The site on this bacterial DUF4287 domain-containing protein posed a mixed chemical problem: its helices placed aromatic and aliphatic side chains close to charged ones, with loops at the margins. A binder had to cover the nonpolar surface while leaving those charges paired or exposed to water. All structures and binding effects described here were computed, and none was measured.

Target sequence: MATKPHGPASYFPSIEAKYGRTIDEWLSAMRDSGITAHKALVEWLKSEHAMGHGHATALAQYHLNPAKWAS

Starting nanobody (VHH): EVQLVESGGGVVQPGGSLRLSCAASGFTISNYILYWYRQAAGIERELIASIYKDGGSNYVDSVKGRFTISRDNSENTMYLQMNSLRAEDTGLYYCAALRIQRVGDYYPIDFYWGQGTLVTVSS

A model of the two together, with the target as the first chain:
């Protein structure tokens, strides 16, 4: 039985399944983009990779502040 | 037991340098993204530097050109070289480690904090 989702990481399995990259690859791609503003990074993921909003938000949140969302 | 222990903090004059170390035990750092955070009095911790498994690094603008994050996997230790220190760099410095690893059909996440080392920049 699935437990209560815990922050952005609850999306990670579906992100890998849908877009064919590991989360490590996505973190590196966001690093290499040079984008540090949350809204801009979300829009970059959506426009450059055809990513759904929820998935893009989850990745951006985790990349920009992993401590807030890790547990 | 997983543990991160910072050292190298101290009192230094403006313009001075310090080198912080973050020694890991209970795990090997090679599979982790590593971070330095700092916390000034009355402020939430802020991420200031990150170093990825491939050695790539990022910094916030306030420390770019003055601070260098590095890792030594053979010593299981991460470092922060801090040059040209300013009064606003005063605070507690924490290291942190993140591993995201797929296990079957799910993604367990490990995130560990150190205890912090105090850096005071004052004349």
């Amino acid at each position: 039985m699935a437990t209560k989702p815990h922050g952005p990481a609850s999306y990670f399995p579906s992100i890998e399944a849908k877009y064919g990259r590991t989360i490590d690859e996505w973190l590196s791609a966001m690093r290499d983009s040079g984008i540090t503003a949350h809204k801009a990074l979300v829009e970059w993921l959506k426009s450059e990779h055809a990513m759904g909003h929820g998935h893009a938000t989850a990745l951006a949140q985790y990349h920009l502040n992993p401590a807030k969302w890790a547990s | 037991e997983v543990q991160l222990v910072e050292s190298g903090g101290g009192v230094v004059q403006p313009g001075g340098s310090l080198r912080l170390s973050c020694a890991a035990s209970g795990f090997t750092i090679s599979n982790y993204i590593l971070y330095w955070y700092r916390q000034a009095a009355g402020i939430e911790r802020e991420l200031i530097a990150s170093i990825y498994k491939d050695g790539g690094s990022n910094y916030v603008d306030s420390v770019k050109g003055r601070f260098t994050i590095s890792r030594d996997n053979s010593e299981n230790t991460m470092y922060l070289q801090m040059n040209s220190l300013r009064a606003e760099d005063t605070g507690l410095y924490y290291c942190a480690a993140l591993r995201i690893q797929r296990v079957g059909d799910y993604y367990p996440i490990d995130f560990y904090w150190g205890q912090g080392t105090l850096v005071t920049v004052s004349s």

Numbering runs sequentially along each chain, without an antibody scheme. At the start, the binder's CDR2 placed Y52 against target L27 and R31, with salt bridges from K53 to target D24 and from D54 to target R31. CDR3 covered target F12, I23 and Y62, and its R102 paired with target E16. Binder Y35, Y37, F111 and W113 gathered around target P66 and A67. Each step edited the current lead, the best binder up to that point.

## Step 1: P108V

P108V in CDR3 gave a predicted gain and was kept. Proline had made no lasting contact, and valine only grazed target A2. So little contact hardly explained the gain, although releasing proline's backbone constraint may have helped.

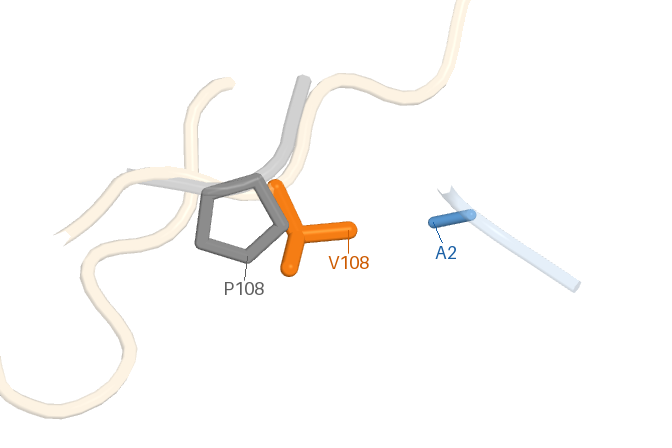
P108V beside target A2, with the old side chain in gray, the new one in orange and the target in blue. Only one of the repeated predictions is pictured each time, with dashes for its possible hydrogen bonds; the discussion ignores those that don't recur across predictions.

## Step 2: S57T and Y107H

With S57T in CDR2 and Y107H in CDR3, the modelled interface improved, and both were carried forward. The smaller histidine preserved tyrosine's packing against target F12, P13 and I23 and its hydrogen bond to E16, and also packed against E16. Binder position 57 still only brushed target R31. Neither edit could be credited separately.

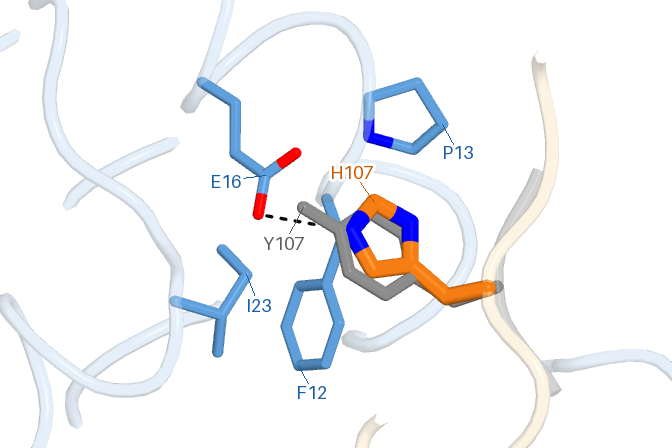
Y107H among target F12, P13, E16 and I23.

## Step 3: I100L

The CDR3 edit I100L produced a predicted loss and was dropped. Isoleucine had reached target F12, I23 and Y62, whereas leucine missed Y62. Since the two are equal in size and both nonpolar, the position of the branch probably mattered.

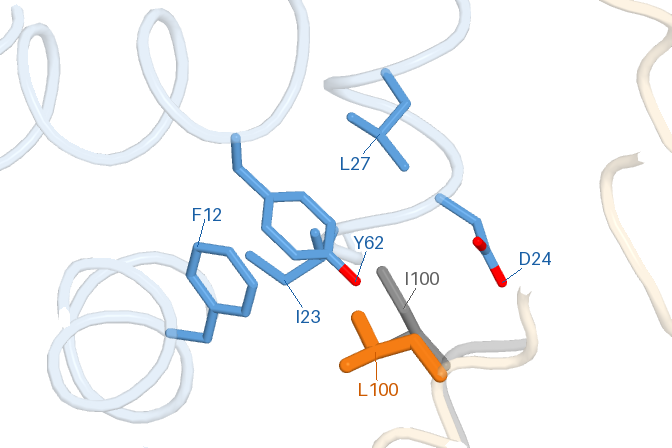
I100L with target F12, I23, L27 and Y62.

## Step 4: D54T and D105I

Combining D54T in CDR2 with D105I in CDR3 caused a large predicted loss, leaving the current lead unchanged. D54 had formed a salt bridge with target R31, while D105 had scarcely met target P13. The variant could not be placed reliably. Removing the charge opposite R31 was a plausible cause, though not an isolated one.

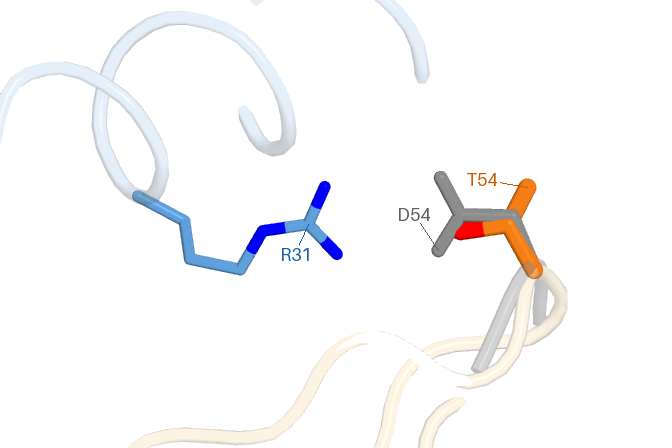
D54T beside target R31.

## Step 5: I33K and I109V

The modelled interface deteriorated sharply with I33K in CDR1 and I109V in CDR3, and both were discarded. I33 had lightly touched target D24 and L27, and I109 had rested against target Y62 and A70. No dependable binding geometry emerged. A new charge near target L27, a shorter side chain at binder position 109, or both could have been responsible.

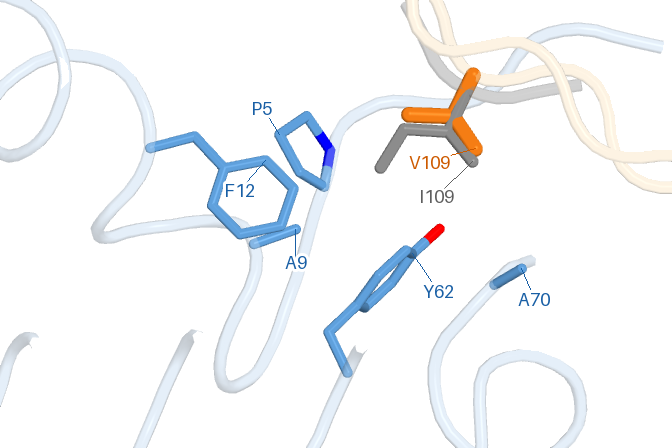
I109V laid onto the earlier design's pose, near target F12, Y62 and A70.

## Step 6: I109Y

I109Y alone brought a large predicted loss and was rejected. Isoleucine had fitted against target Y62 and A70, but the variant's position on the target was uncertain. A rigid, hydroxyl-bearing ring may have been too bulky for that space.

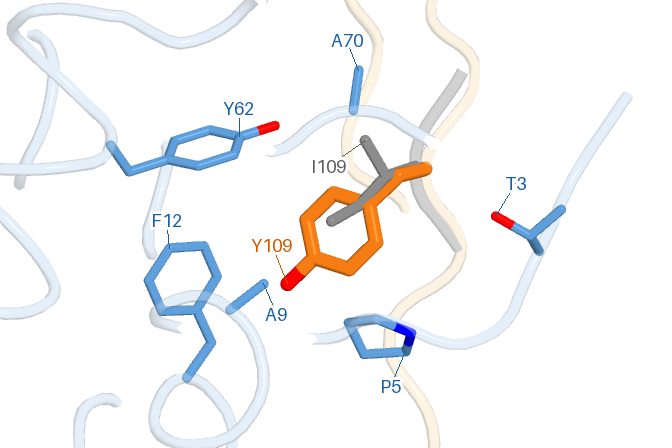
I109Y with target A9, F12, Y62 and A70.

## Step 7: D54R and N58Q

The CDR2 edits D54R and N58Q led to a large predicted loss and were not retained. Arginine replaced the salt-bridge partner of target R31 with a like charge and found no stable contact, while binder I109 lost target Y62. Q58 packed against target R31 and T36 and hydrogen-bonded to H63, binder Y52 reached target S28, and the binder's G56 backbone hydrogen-bonded to R31. These additions apparently could not offset the losses.

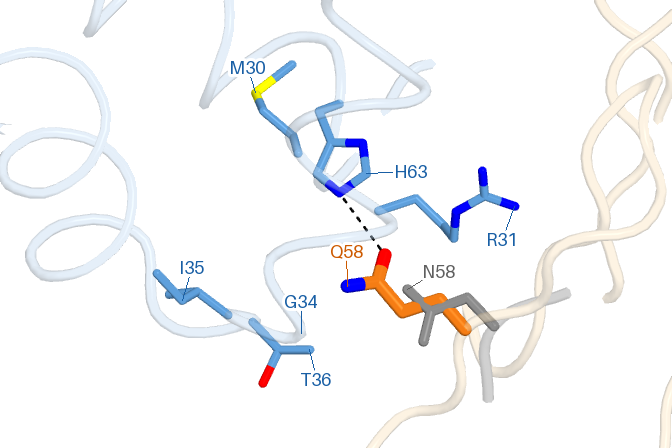
N58Q near target R31, T36 and H63.

## Step 8: D110Y

D110Y in CDR3 improved the modelled interface and entered the current lead. Aspartate had only skimmed target A2, whereas tyrosine packed against it. Binder I109 gained a backbone-to-backbone hydrogen bond with target T3 and binder Y112 met target M1, although binder F111 left target P66. A ring probably suited the target's nonpolar N-terminal side chains better than a carboxylate did.

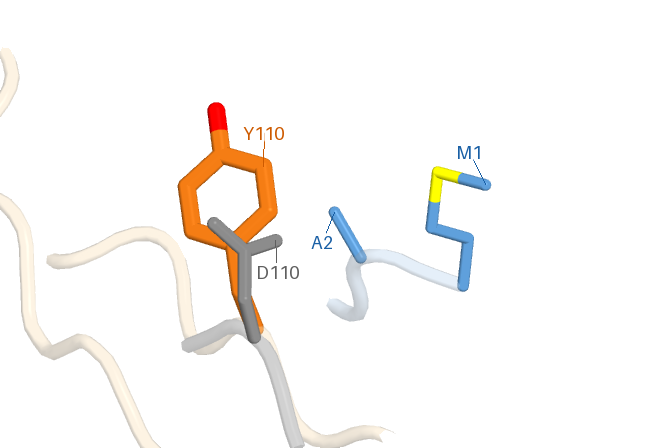
D110Y beside target M1 and A2.

## Step 9: D54W

A large predicted loss followed D54W, so aspartate stayed. Tryptophan gave up the salt bridge to target R31 and made no persistent contact, although binder Y52 gained target S28. This single edit suggested that aromatic bulk was no substitute for the charge pair.

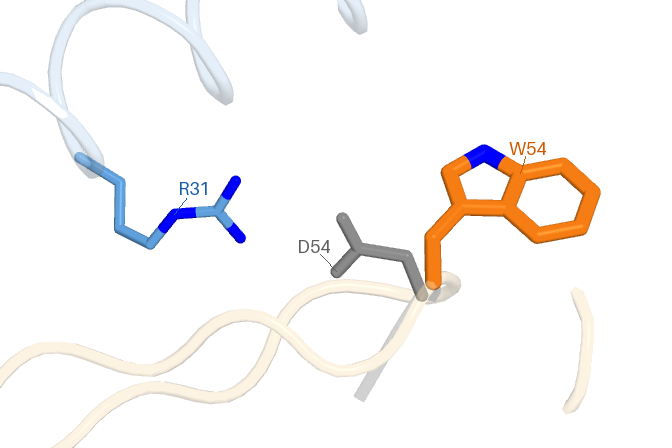
D54W beside target R31.

## Step 10: I109P

With I109P, the modelled interface deteriorated greatly, and the edit was dropped. Proline kept target Y62 and A70 and added A9, but the backbone hydrogen bond to target T3 disappeared. Binder Y110 and Y112 lost target A2 and M1, while binder I100 and F111 gained target Y62 and P66. Proline's constrained backbone and missing amide hydrogen may have disrupted pairing with the target's N-terminus.

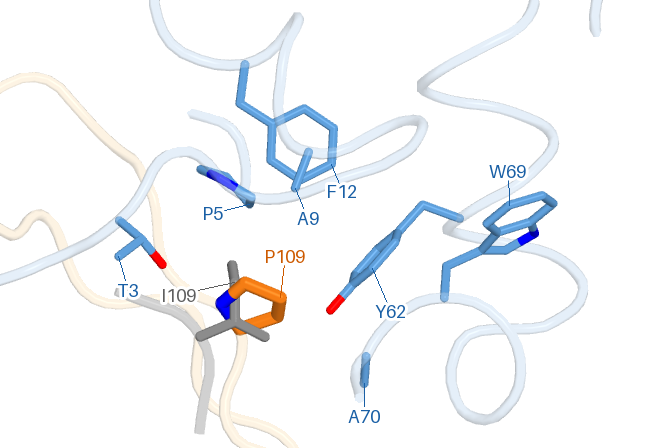
I109P with target T3, A9, Y62 and A70.

## Step 11: H107M and Y112I

Together, H107M and Y112I in CDR3 yielded a predicted gain and were adopted. Methionine retained packing against target F12, P13 and E16 without histidine's hydrogen bond, and I112 only grazed target M1, where tyrosine had packed. Binder V108 settled against target A2, while binder I109 traded target A70 for P5 and added a backbone hydrogen bond to T3. The benefit may have involved a resettling of the loop.

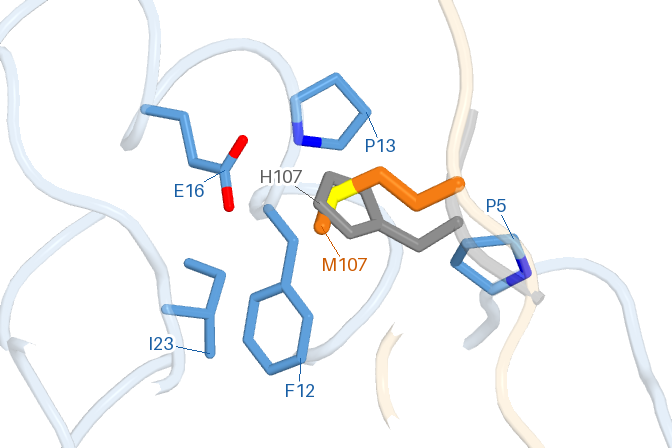
H107M among target F12, P13 and E16.

## Step 12: M107H

The reversal M107H caused a large predicted loss, so methionine remained. Histidine kept the same packing partners and restored the hydrogen bond to target E16. However, binder I109 lost target F12 and a backbone hydrogen bond to T3, while regaining A70. This isolated an advantage for methionine, whose flexible, nonpolar chain perhaps let the neighbouring loop fit better.

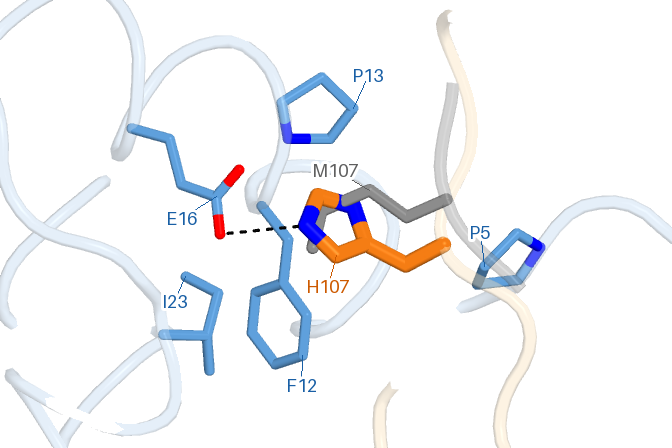
M107H among target F12, P13 and E16.

## Step 13: F111V

The modelled interface improved with F111V in CDR3, which joined the current lead. Phenylalanine had covered target P66, A67 and A70 and made a backbone hydrogen bond with M1, whereas valine kept only A70. Binder L98 shifted from target Y62 to P66 and A67, and binder I100 reached Y62. Binder K53 and V108 lost packing against target D24 and A2, respectively. The smaller side chain may have let its neighbours repack more favorably.

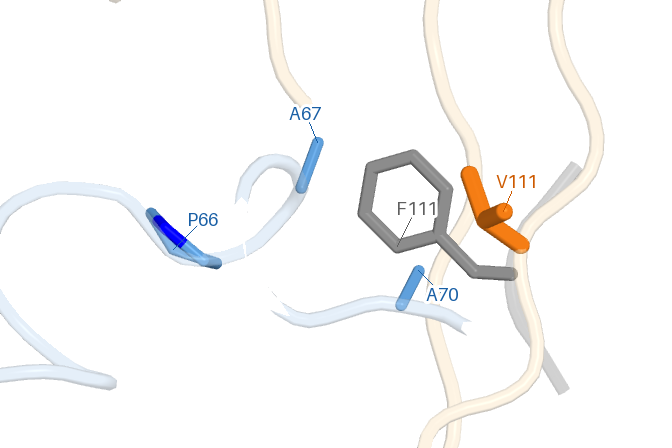
F111V beside target P66, A67 and A70.

## Step 14: Y52F and M107Y

Y52F in CDR2 with M107Y in CDR3 gave a predicted loss, and neither was kept. F52 preserved contact with target L27 and R31. Y107 retained methionine's packing partners and hydrogen-bonded to target E16, but binder R102 lost its salt bridge to E16. Binder Y106 and I109 also lost target K4 and F12, respectively. Tyrosine may have unsettled CDR3, though a cost from Y52F could not be excluded.

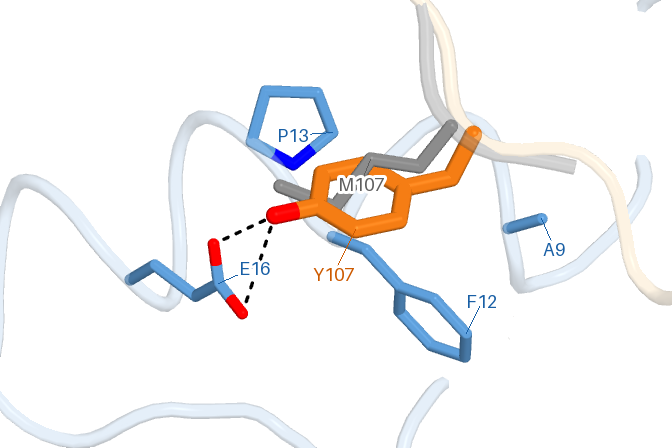
M107Y with target A9, F12, P13 and E16.

## Step 15: I109N

I109N made the modelled interface deteriorate and was set aside. In the current lead, isoleucine lay against target A9, F12, Y62, W69 and A70, with a backbone hydrogen bond to S71. Asparagine kept that bond and added others to target Y62 and the P66 backbone, but lost A9, F12 and W69. Polar bonds apparently did not repay the missing nonpolar packing.

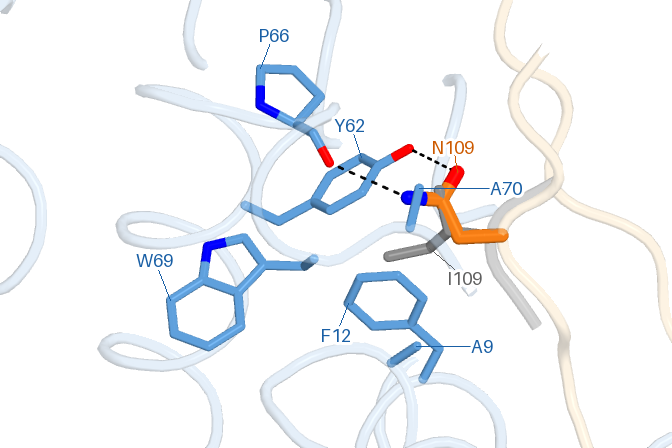
I109N with target A9, F12, Y62, P66 and W69.

## Step 16: T57N and L98G

T57N in CDR2 and L98G in CDR3 left predicted binding essentially unchanged, and the current lead stood. Asparagine, like threonine, only brushed target R31. Glycine gave up leucine's contacts with target P66 and A67, but binder V111 picked up A67, possibly compensating.

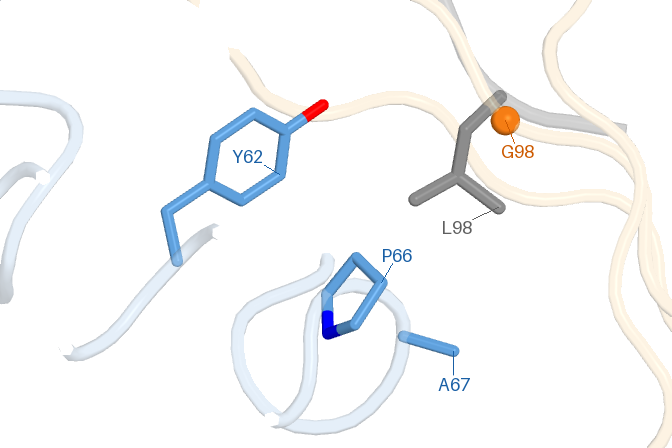
L98G near target Y62, P66 and A67.

## Step 17: I109W

I109W resulted in a large predicted loss and was discarded. Tryptophan kept isoleucine's contacts except target W69. Elsewhere, binder N58, L98 and I100 lost target R31, A67 and F12, respectively, while binder M107 gained target I23. The large ring may have displaced other parts of the interface.

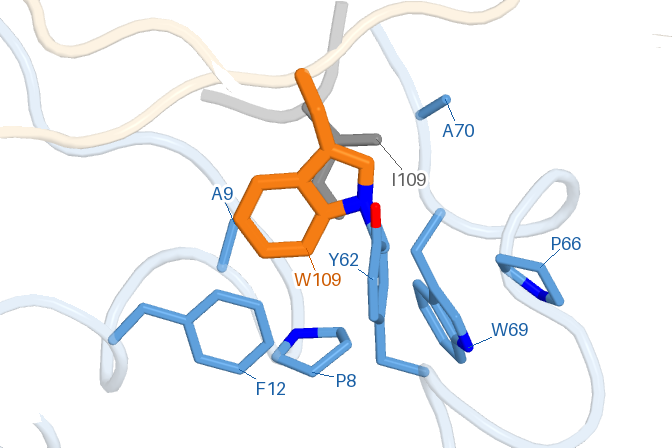
I109W among target A9, F12, Y62, W69 and A70.

## Step 18: G56F and V103M

With G56F in CDR2 and V103M in CDR3, the modelled interface deteriorated, and both were dropped. F56 packed against target R31, which glycine had hardly reached, but binder N58 lost its contact there. M103 did not maintain valine's packing against target A2. Either edit could have carried the cost.

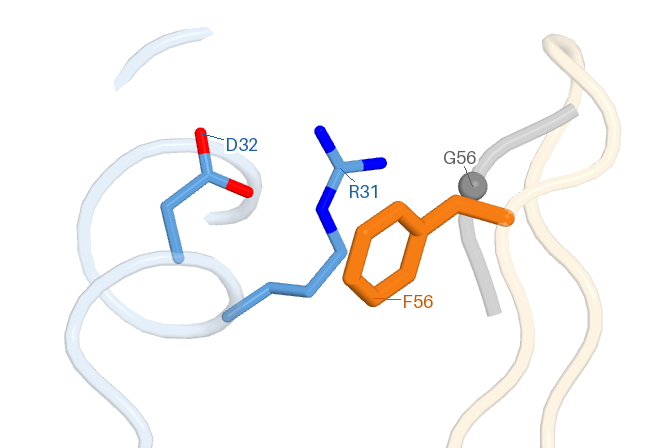
G56F beside target R31 and D32.

## The final design and the target's preferences

The best design came from step 13 and showed a large predicted gain over the start. It carried S57T, Y107M, P108V, D110Y, F111V and Y112I, and its interface was modelled with confidence.

Final sequence: EVQLVESGGGVVQPGGSLRLSCAASGFTISNYILYWYRQAAGIERELIASIYKDGGTNYVDSVKGRFTISRDNSENTMYLQMNSLRAEDTGLYYCAALRIQRVGDYMVIYVIWGQGTLVTVSS

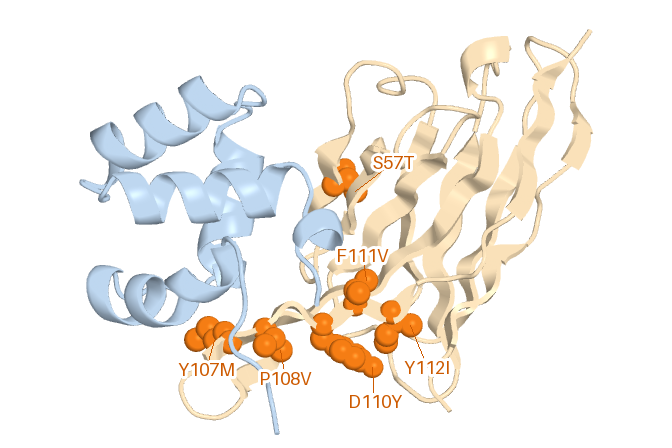
The final complex, with the target in pale blue, the binder in pale orange and side chains that differ from the start as orange spheres.

The predictions favored a nonpolar CDR3 core, with I100 against target F12, I23 and Y62, M107 over target F12 and P13, and I109 among target A9, F12, Y62, W69 and A70. Around it, binder K53, D54 and R102 paired with target D24, R31 and E16. Of those pairs, only D54 was edited, and every variant lacking that acid suffered a large predicted loss. Nearby, the predictions preferred tyrosine to aspartate at binder position 110 and compact valine to phenylalanine at 111.

The choices to avoid in the binder, on this computed evidence, were leucine at 100, an aromatic, proline or asparagine at 109, and removal of the negative charge at 54. At both 107 and 109, the predictions favored a well-fitted nonpolar side chain over one offering extra hydrogen bonds.